# Side-chain swaps in a nanobody against a DUF427 protein

The target is a DUF427 domain-containing protein from Herpetosiphon.

Target sequence: MLREISIKAKHDNATLAKGIETQSVFRLEGNWYFDQAAVDMHNLRVTERTYVCPHKGTCFWIDLVTDAGVVADVGWVYTIVKPNYEHIKDKIAFYGGNRHATAEA

Starting nanobody, numbered sequentially: QVQLVESGGGLVQAGGSLRLSCAASGITIGSYLMAWYRQDPGKQRALVARINGLNLIYYDDSVKGRFTISRDNAKNTVHLQMNSLKPEDTAVYYCNALRSFDNLNYWGQGTQVTVSS

Co-folded model of the target and the binder:
């Protein structure tokens, strides 16, 4: 049976992303990587802040805009990937589990 | 009611330019994966260019460097600037809005682009 994975914003319980595991979302190192069409981006903002992973490549952090302000670093996107990581390129990633601003459901 | 309305197509000489527009109503384009597709007679629609709400962009190799996709959130409009047009670019061009998590997939009516040699 295929699992449905959702990422919710805690402040208003809105769905940020939803996909079927193996189809539109997959798990890597405890976190979820979604196809772009599976993400509602209207309150998400990609930033100029980066993280350079020695194994995966370079990602840009994604912020969440709320009525109460901006919550930094709720997700990320790898736009530059190293060999063996092409499958994560341009996927929208969120933390697994229950975080301060988002929750896996 | 969701509506995508394309405009800007027409007849142009090879080497010329056209700018296609897709005006959306009933949706907020930043929530969707927005795309331009083309359709040749008797063939399935083929992806030309795609842009999401984070401005991550993809182009088919055949149009890279000649076409530019962009979006204007304030006007809720997506554009395709088509430069250095070739007869091979002749097709009906469709605007598409996709959000797979709720099975929303909207298409415009299409606009004809004809490039004369």
């Amino acid at each position: 049976m295929l699992r449905e994975i959702s990422i919710k914003a805690k402040h208003d319980n809105a769905t940020l992303a939803k996909g079927i595991e193996t189809q539109s979302v997959f798990r890597l190192e405890g976190n979820w990587y979604f196809d772009q069409a599976a993400v509602d981006m209207h309150n998400l903002r990609v930033t100029e802040r980066t993280y350079v992973c020695p194994h995966k490549g370079t990602c840009f952090w994604i912020d969440l805009v709320t009525d109460a302000g901006v919550v930094a670093d709720v997700g990320w996107v790898y736009t530059i990937v190293k060999p063996n990581y092409e499958h994560i390129k341009d996927k929208i990633a969120f933390y697994g589990g229950n975080r301060h601003a988002t929750a896996e459901a | 009611q969701v509506q995508l309305v394309e405009s800007g197509g027409g007849l142009v000489q090879a080497g010329g330019s056209l700018r296609l527009s897709c005006a959306a109503s009933g949706i907020t384009i930043g929530s969707y994966l927005m795309a331009w597709y083309r359709q040749d007679p008797g063939k399935q629609r083929a992806l030309v260019a795609r842009i999401n709400g984070l401005n991550l962009i993809y182009y088919d190799d055949s149009v890279k460097g000649r076409f530019t996709i962009s979006r204007d959130n304030a006007k809720n409009t997506v554009h395709l600037q088509m430069n250095s047009l070739k007869p091979e670019d002749t097709a009906v061009y469709y605007c598409n809005a996709l959000r797979s998590f709720d099975n929303l997939n909207y298409w415009g009516q299409g606009t004809q682009v004809t490039v004369s040699s």

All structures and binding effects here are computed estimates that only experiments could confirm.

## Step 1: Leu54 to Phe, Leu56 to Asp, Leu98 to Val

The binder's CDR2 Leu54 rests against target Met41, Leu44, Arg45, Val46 and Ile62. Its Leu56 grazes target Gln36, Val77, Thr79 and Ile92, and its CDR3 Leu98 meets target Ala37. What follows from replacing all three?

Result: Predicted binding is greatly reduced, and the starting design remains the current lead. No reliable pose emerges. Phenylalanine may crowd its patch, or aspartate may bring charge to a largely nonpolar surface.

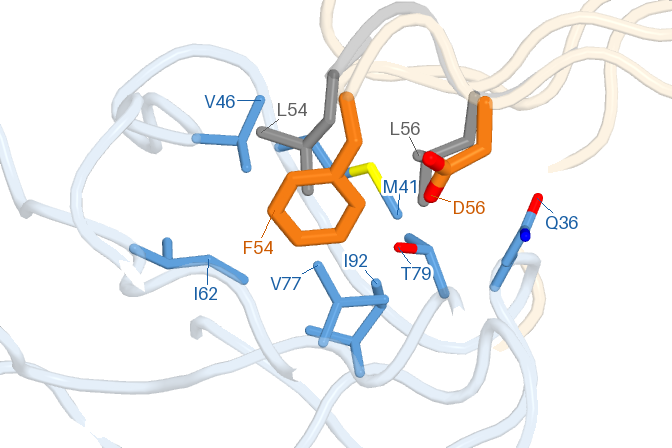
Leu54 to Phe and Leu56 to Asp are overlaid on the earlier pose near target Met41, Val46 and Val77, with old side chains gray, new ones orange and target residues blue. In every panel, a dashed line is a polar contact in that particular model; the description keeps to bonds found in a majority of the models.

## Step 2: Leu104 to Ala

Binder Leu104, in CDR3, has no lasting contact with the target. Does trimming it matter?

Result: The swap is predicted to stabilize the complex greatly, and Ala104 joins the current lead. Alanine makes no steady contact either, and binder Phe101 loses its packing against target Val39, so contacts do not explain the gain. An effect on loop shape is possible.

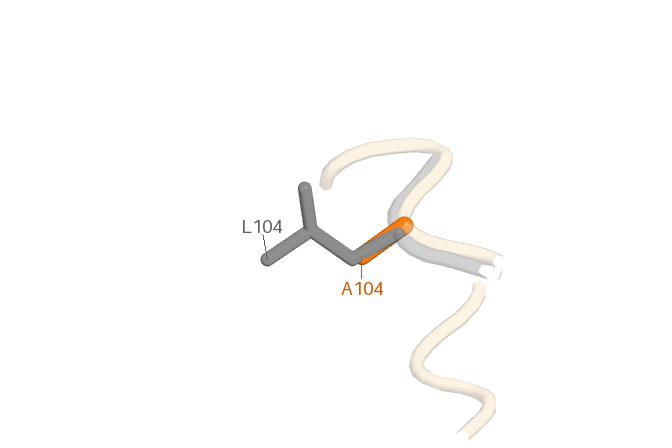
Leu104 to Ala is shown with no target residue close enough to draw.

## Step 3: Thr28 to Asp, Asn55 to Gly, Phe101 to Ile

In the binder, CDR1 Thr28 brushes target His42, CDR2 Asn55 has no steady target partner, and CDR3 Phe101 lies against target Lys18, Ala38 and Asp40. How does this combination fare?

Result: It ranks better, and all three swaps carry forward. Ile101 keeps the ring's partners and adds target Val39, while binder Leu33 and Asn52 gain packing against target Gln36. Contacts at 28 and 55 are unchanged. A branched side chain may fit better at 101, but no swap can be credited alone.

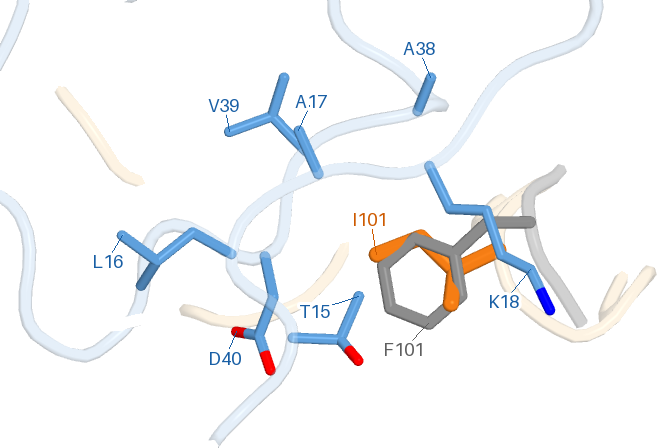
Phe101 to Ile is shown beside target Lys18, Ala38, Val39 and Asp40.

## Step 4: Ser31 to Pro, Ser100 to Gly, Ile101 to Leu

The binder's CDR1 Ser31 hydrogen-bonds to target Asp40 and His42. Its CDR3 Ser100 touches target Ala37 and bonds to that residue's backbone, while its Ile101 covers target Lys18 and Ala38 through Asp40. What do these swaps do?

Result: A large predicted loss leaves the current lead in place. The pose is uncertain, but removing both serine hydroxyls probably costs hydrogen bonds, and proline and glycine may alter the loops.

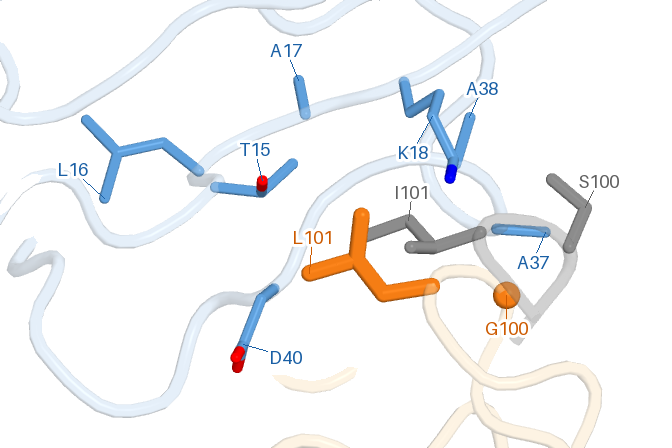
Ile101 to Leu and Ser100 to Gly appear near target Lys18, Ala37 and Asp40.

## Step 5: Asn52 to Gln, Ser100 to Gly, Ile101 to Leu

Binder Asn52, in CDR2, hydrogen-bonds to target Gln36 and nestles against it and Met41. What if it lengthens while the same CDR3 swaps are made beside target Ala37 and Lys18?

Result: The variant ranks far worse, lacks a dependable pose and is dropped. Glutamine may overshoot its partner, though the pair shared with step 4 could account for both losses.

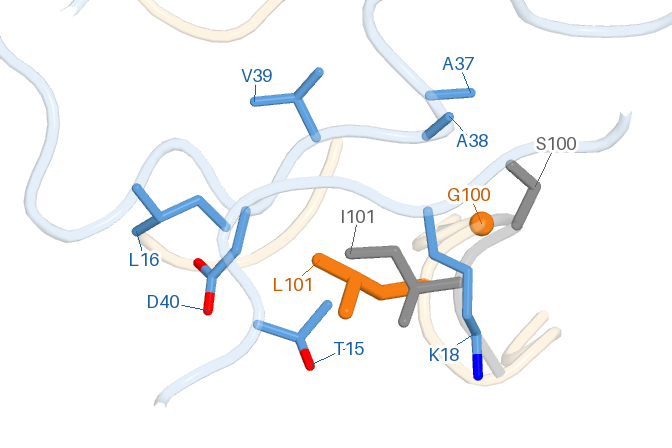
Ile101 to Leu and Ser100 to Gly are drawn with target Lys18 and Ala37 through Asp40.

## Step 6: Gly30 to Lys, Leu33 to Thr, Asn52 to Leu

In the binder's CDR1, Gly30 shares a backbone hydrogen bond with target His42, and Leu33 leans on target Gln36 and Ala37. Binder Asn52 bonds to that same glutamine. How does redistributing polarity affect them?

Result: The swaps are predicted to destabilize the complex severely and are discarded. Without a trustworthy pose, plausible causes are threonine's smaller nonpolar surface and leucine's inability to replace the amide's hydrogen bond.

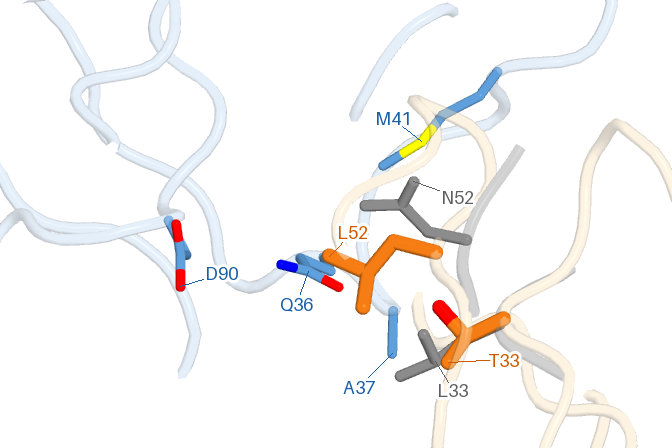
Asn52 to Leu and Leu33 to Thr are overlaid on the earlier pose near target Gln36, Ala37 and Met41.

## Step 7: Arg50 to Lys

Binder Arg50, in CDR2, only skims target Gln36. Is another positive residue equivalent?

Result: Predicted binding is reduced, so arginine stays. Lysine has no steady target contact, suggesting that arginine's reach or flat guanidinium group matters beyond its charge, although so faint a contact is a thin explanation.

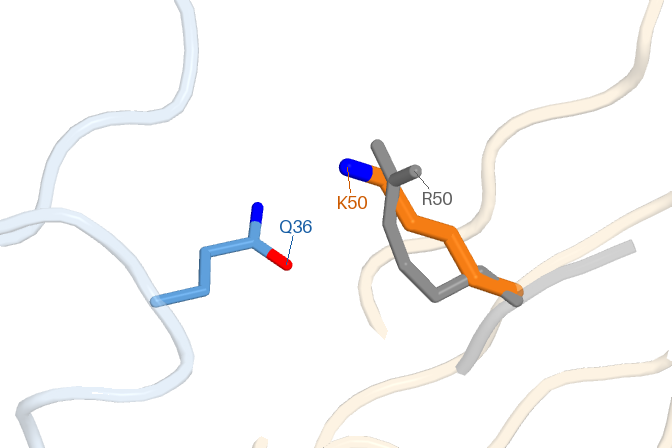
Arg50 to Lys is shown beside target Gln36.

## Step 8: Gly30 to Arg, Leu98 to Arg, Ala104 to Leu

Binder Gly30 bonds to the backbone of target His42, binder Leu98 contacts target Ala37, and binder Ala104 has no steady partner. What comes of adding two arginines and restoring Leu104?

Result: The design ranks worse, and the current lead stands. Arg30 presses against target His42 without the backbone bond and lies near target Arg45, where like charges probably repel. Arg98 hardly reaches target Ala37. Undoing step 2 may also contribute.

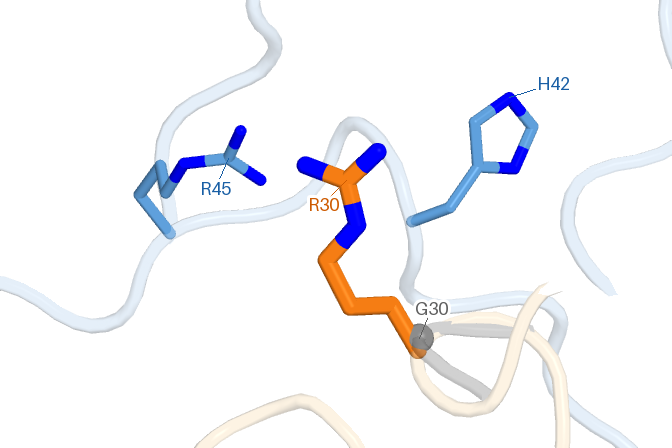
Gly30 to Arg appears with target His42 and Arg45.

## Step 9: Leu33 to Gly, Leu56 to Gly, Leu98 to Phe

Binder Leu33 meets target Gln36 and Ala37, binder Leu56 now rests on target Val77, and binder Leu98 adjoins target Ala37. What happens when two side chains vanish and one grows?

Result: The predicted loss is large, and nothing carries forward. No pose is convincing. The glycines probably give up nonpolar packing that a ring elsewhere cannot replace.

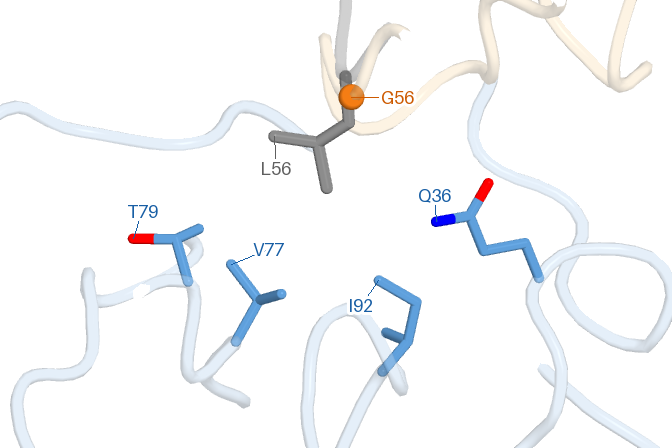
Leu56 to Gly is overlaid on the earlier pose near target Val77, Thr79 and Ile92.

## Step 10: Ser31 to His, Ile101 to Gln

Binder Ser31 bonds to target Asp40 and His42, while binder Ile101 spans target Lys18 and Ala38 through Asp40. How do histidine and glutamine compare?

Result: Predicted binding falls sharply, so both swaps are dropped. The binder cannot be placed reliably. Histidine may be too bulky for serine's site, and glutamine too polar for isoleucine's.

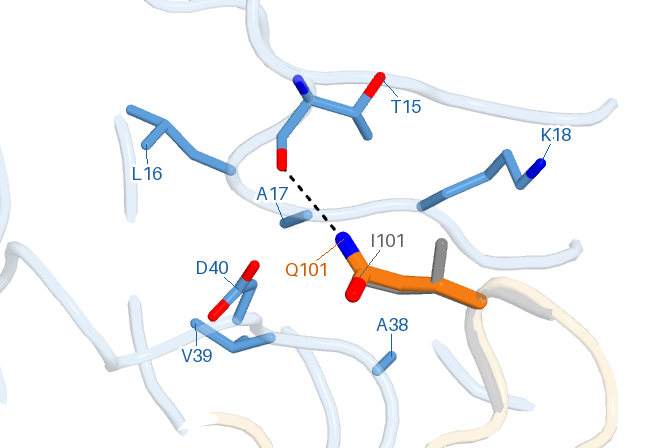
Ile101 to Gln is shown among target Lys18, Ala38, Val39 and Asp40.

## Step 11: Ser31 to Ala, Leu98 to Gly, Ile101 to Pro

Binder Ser31 offers its hydroxyl to target Asp40 and His42, while binder Leu98 and Ile101 together cover target Lys18 and Ala37 through Asp40. What do smaller residues bring?

Result: This variant ranks far worse, with no settled pose, and is set aside. Lost hydrogen bonds, lost packing and proline's constraint on CDR3 could each contribute.

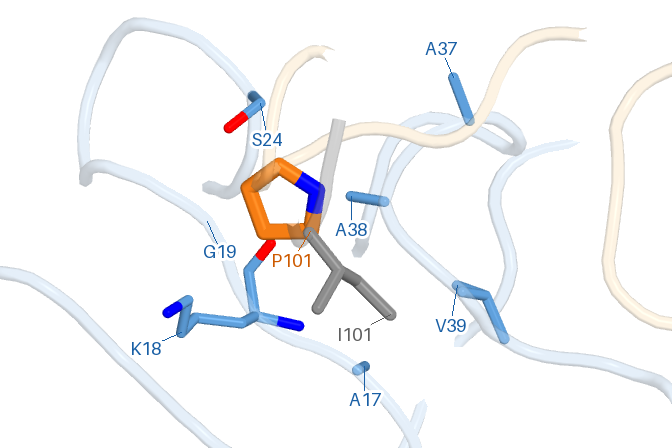
Ile101 to Pro is overlaid on the earlier pose near target Lys18, Ala38 and Val39.

## Step 12: Gly30 to Ser, Leu33 to Phe, Leu56 to Ala

Binder Gly30 pairs with target His42, binder Leu33 touches target Gln36 and Ala37, and binder Leu56 meets target Val77. Does shifting bulk toward CDR1 change the ranking?

Result: The combination is predicted to destabilize the complex greatly, so the current lead holds. The pose is unresolved; the ring may crowd target Ala37, or alanine may fall short of target Val77.

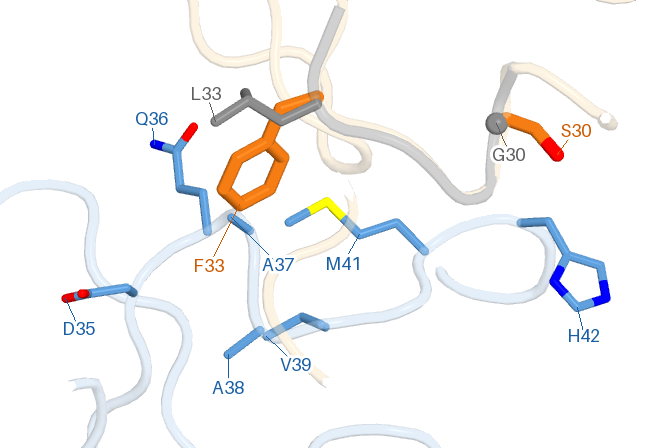
Leu33 to Phe and Gly30 to Ser are overlaid on the earlier pose near target Gln36, Ala37 and His42.

## Step 13: Ser31 to Gly, Asn52 to Tyr, Ile101 to Ala

Binder Ser31 bonds to target Asp40 and His42, and binder Asn52 to target Gln36. Binder Ile101 sits against target Lys18 and Ala38 through Asp40. What does resizing all three do?

Result: Predicted binding is much reduced, and none is kept. No clear pose forms. Glycine and alanine probably surrender contacts, while tyrosine may not fit asparagine's space.

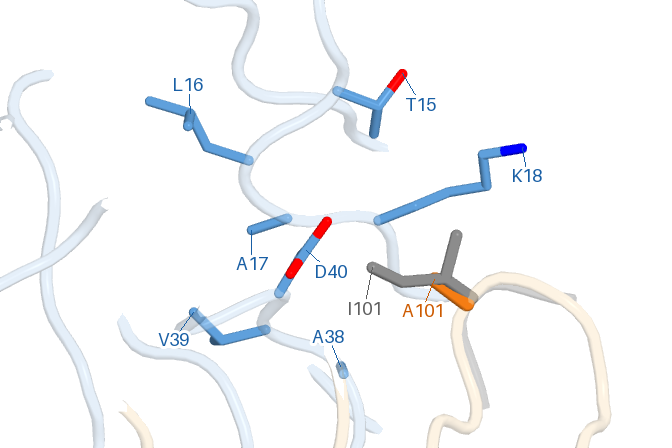
Ile101 to Ala appears beside target Lys18, Ala38, Val39 and Asp40.

## Step 14: Asp28 to Gln, Gly30 to Ser

Binder Asp28 lightly touches target His42, and binder Gly30 bonds to its backbone. How do two neutral polar side chains fare here?

Result: Predicted binding is improved, and both swaps enter the current lead. Ser30 keeps the backbone bond and adds another hydrogen bond to target His42, while binder Ser31 loses its own to that residue. Gln28 remains peripheral. The new bond may help, as may removing a charge, but these effects are not separated. Ser30 now looks an unlikely cause of the loss in step 12.

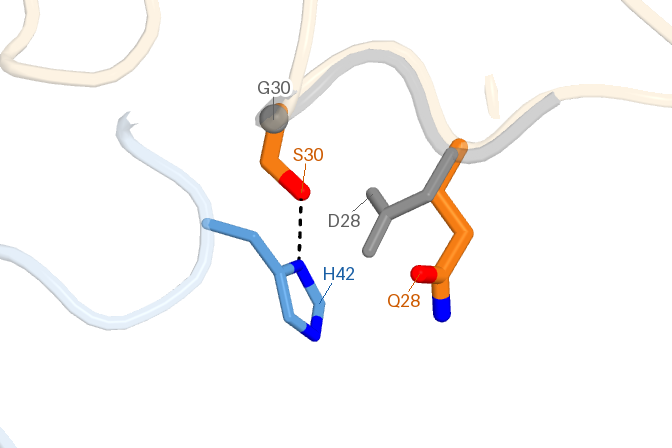
Gly30 to Ser and Asp28 to Gln are shown with target His42.

## Step 15: Leu56 to Ala

Binder Leu56 lies against target Val77. What does shortening it alone do?

Result: It brings a large predicted loss, so leucine stays. The pose becomes unreliable, suggesting that nonpolar reach toward target Val77 matters. That also fits steps 1, 9 and 12, which place aspartate, glycine and alanine here.

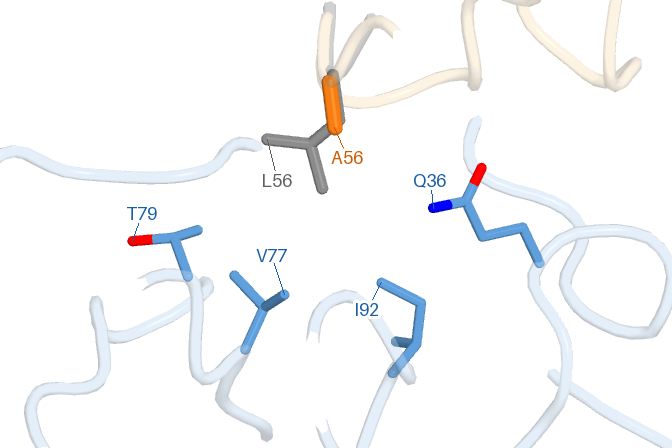
Leu56 to Ala is overlaid on the earlier pose near target Gln36, Val77, Thr79 and Ile92.

## Step 16: Leu33 to Lys

Binder Leu33 packs against target Gln36 and Ala37. How does a longer, charged side chain compare?

Result: Lysine ranks far worse, gives no credible pose and is not kept. The site probably prefers a medium-sized nonpolar residue, consistent with the losses in combinations containing threonine, glycine or phenylalanine here.

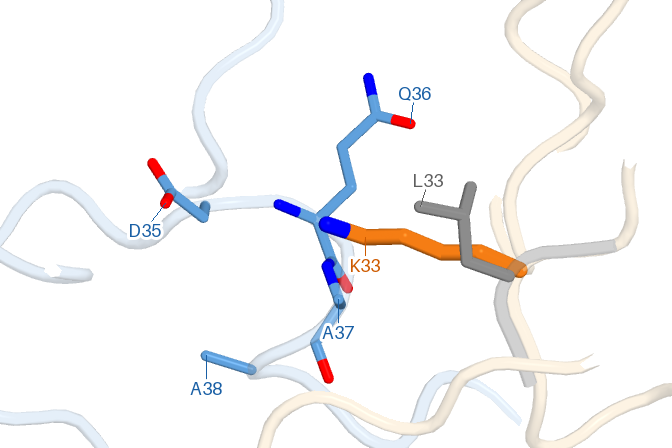
Leu33 to Lys is overlaid on the earlier pose near target Asp35 through Ala38.

## What this target wants from a binder

The best design comes from step 14 and ranks far better than the start. It carries Thr28 to Gln, Gly30 to Ser, Asn55 to Gly, Phe101 to Ile and Leu104 to Ala.

Final sequence: QVQLVESGGGLVQAGGSLRLSCAASGIQISSYLMAWYRQDPGKQRALVARINGLGLIYYDDSVKGRFTISRDNAKNTVHLQMNSLKPEDTAVYYCNALRSIDNANYWGQGTQVTVSS

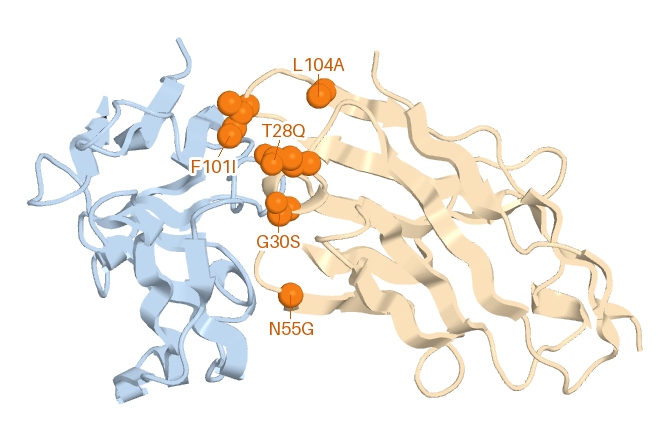
The final complex shows the target in pale blue, the binder in pale orange and side chains differing from the start as orange spheres.

The predictions favor compact polar residues along the target loop from Gln36 to His42. In the confidently modelled final interface, binder Ser30, Ser31, Asn52 and Ser100 hydrogen-bond respectively to target His42, Asp40, Gln36 and the backbone of Ala37 and Ala38. Binder Arg99 adds a salt bridge to target Asp40, though it is never varied.

Around these bonds, the predictions favor branched nonpolar side chains on the binder: Leu33 and Leu98 at target Ala37, Leu54 on the patch around target Met41 and Val46, Leu56 at target Val77, and Ile101 by target Lys18 and Val39. Single swaps support binder Leu33 and Leu56, along with Arg50 and Ala104, which make little or no target contact. The other preferences rest on contacts and combined swaps.

The predictions disfavor shortening binder Leu56 or placing lysine at 33 or 50. Less certainly, they argue against positive charge near target Arg45, aromatic rings in place of the interface leucines, and removing the hydroxyls of binder Ser31 and Ser100.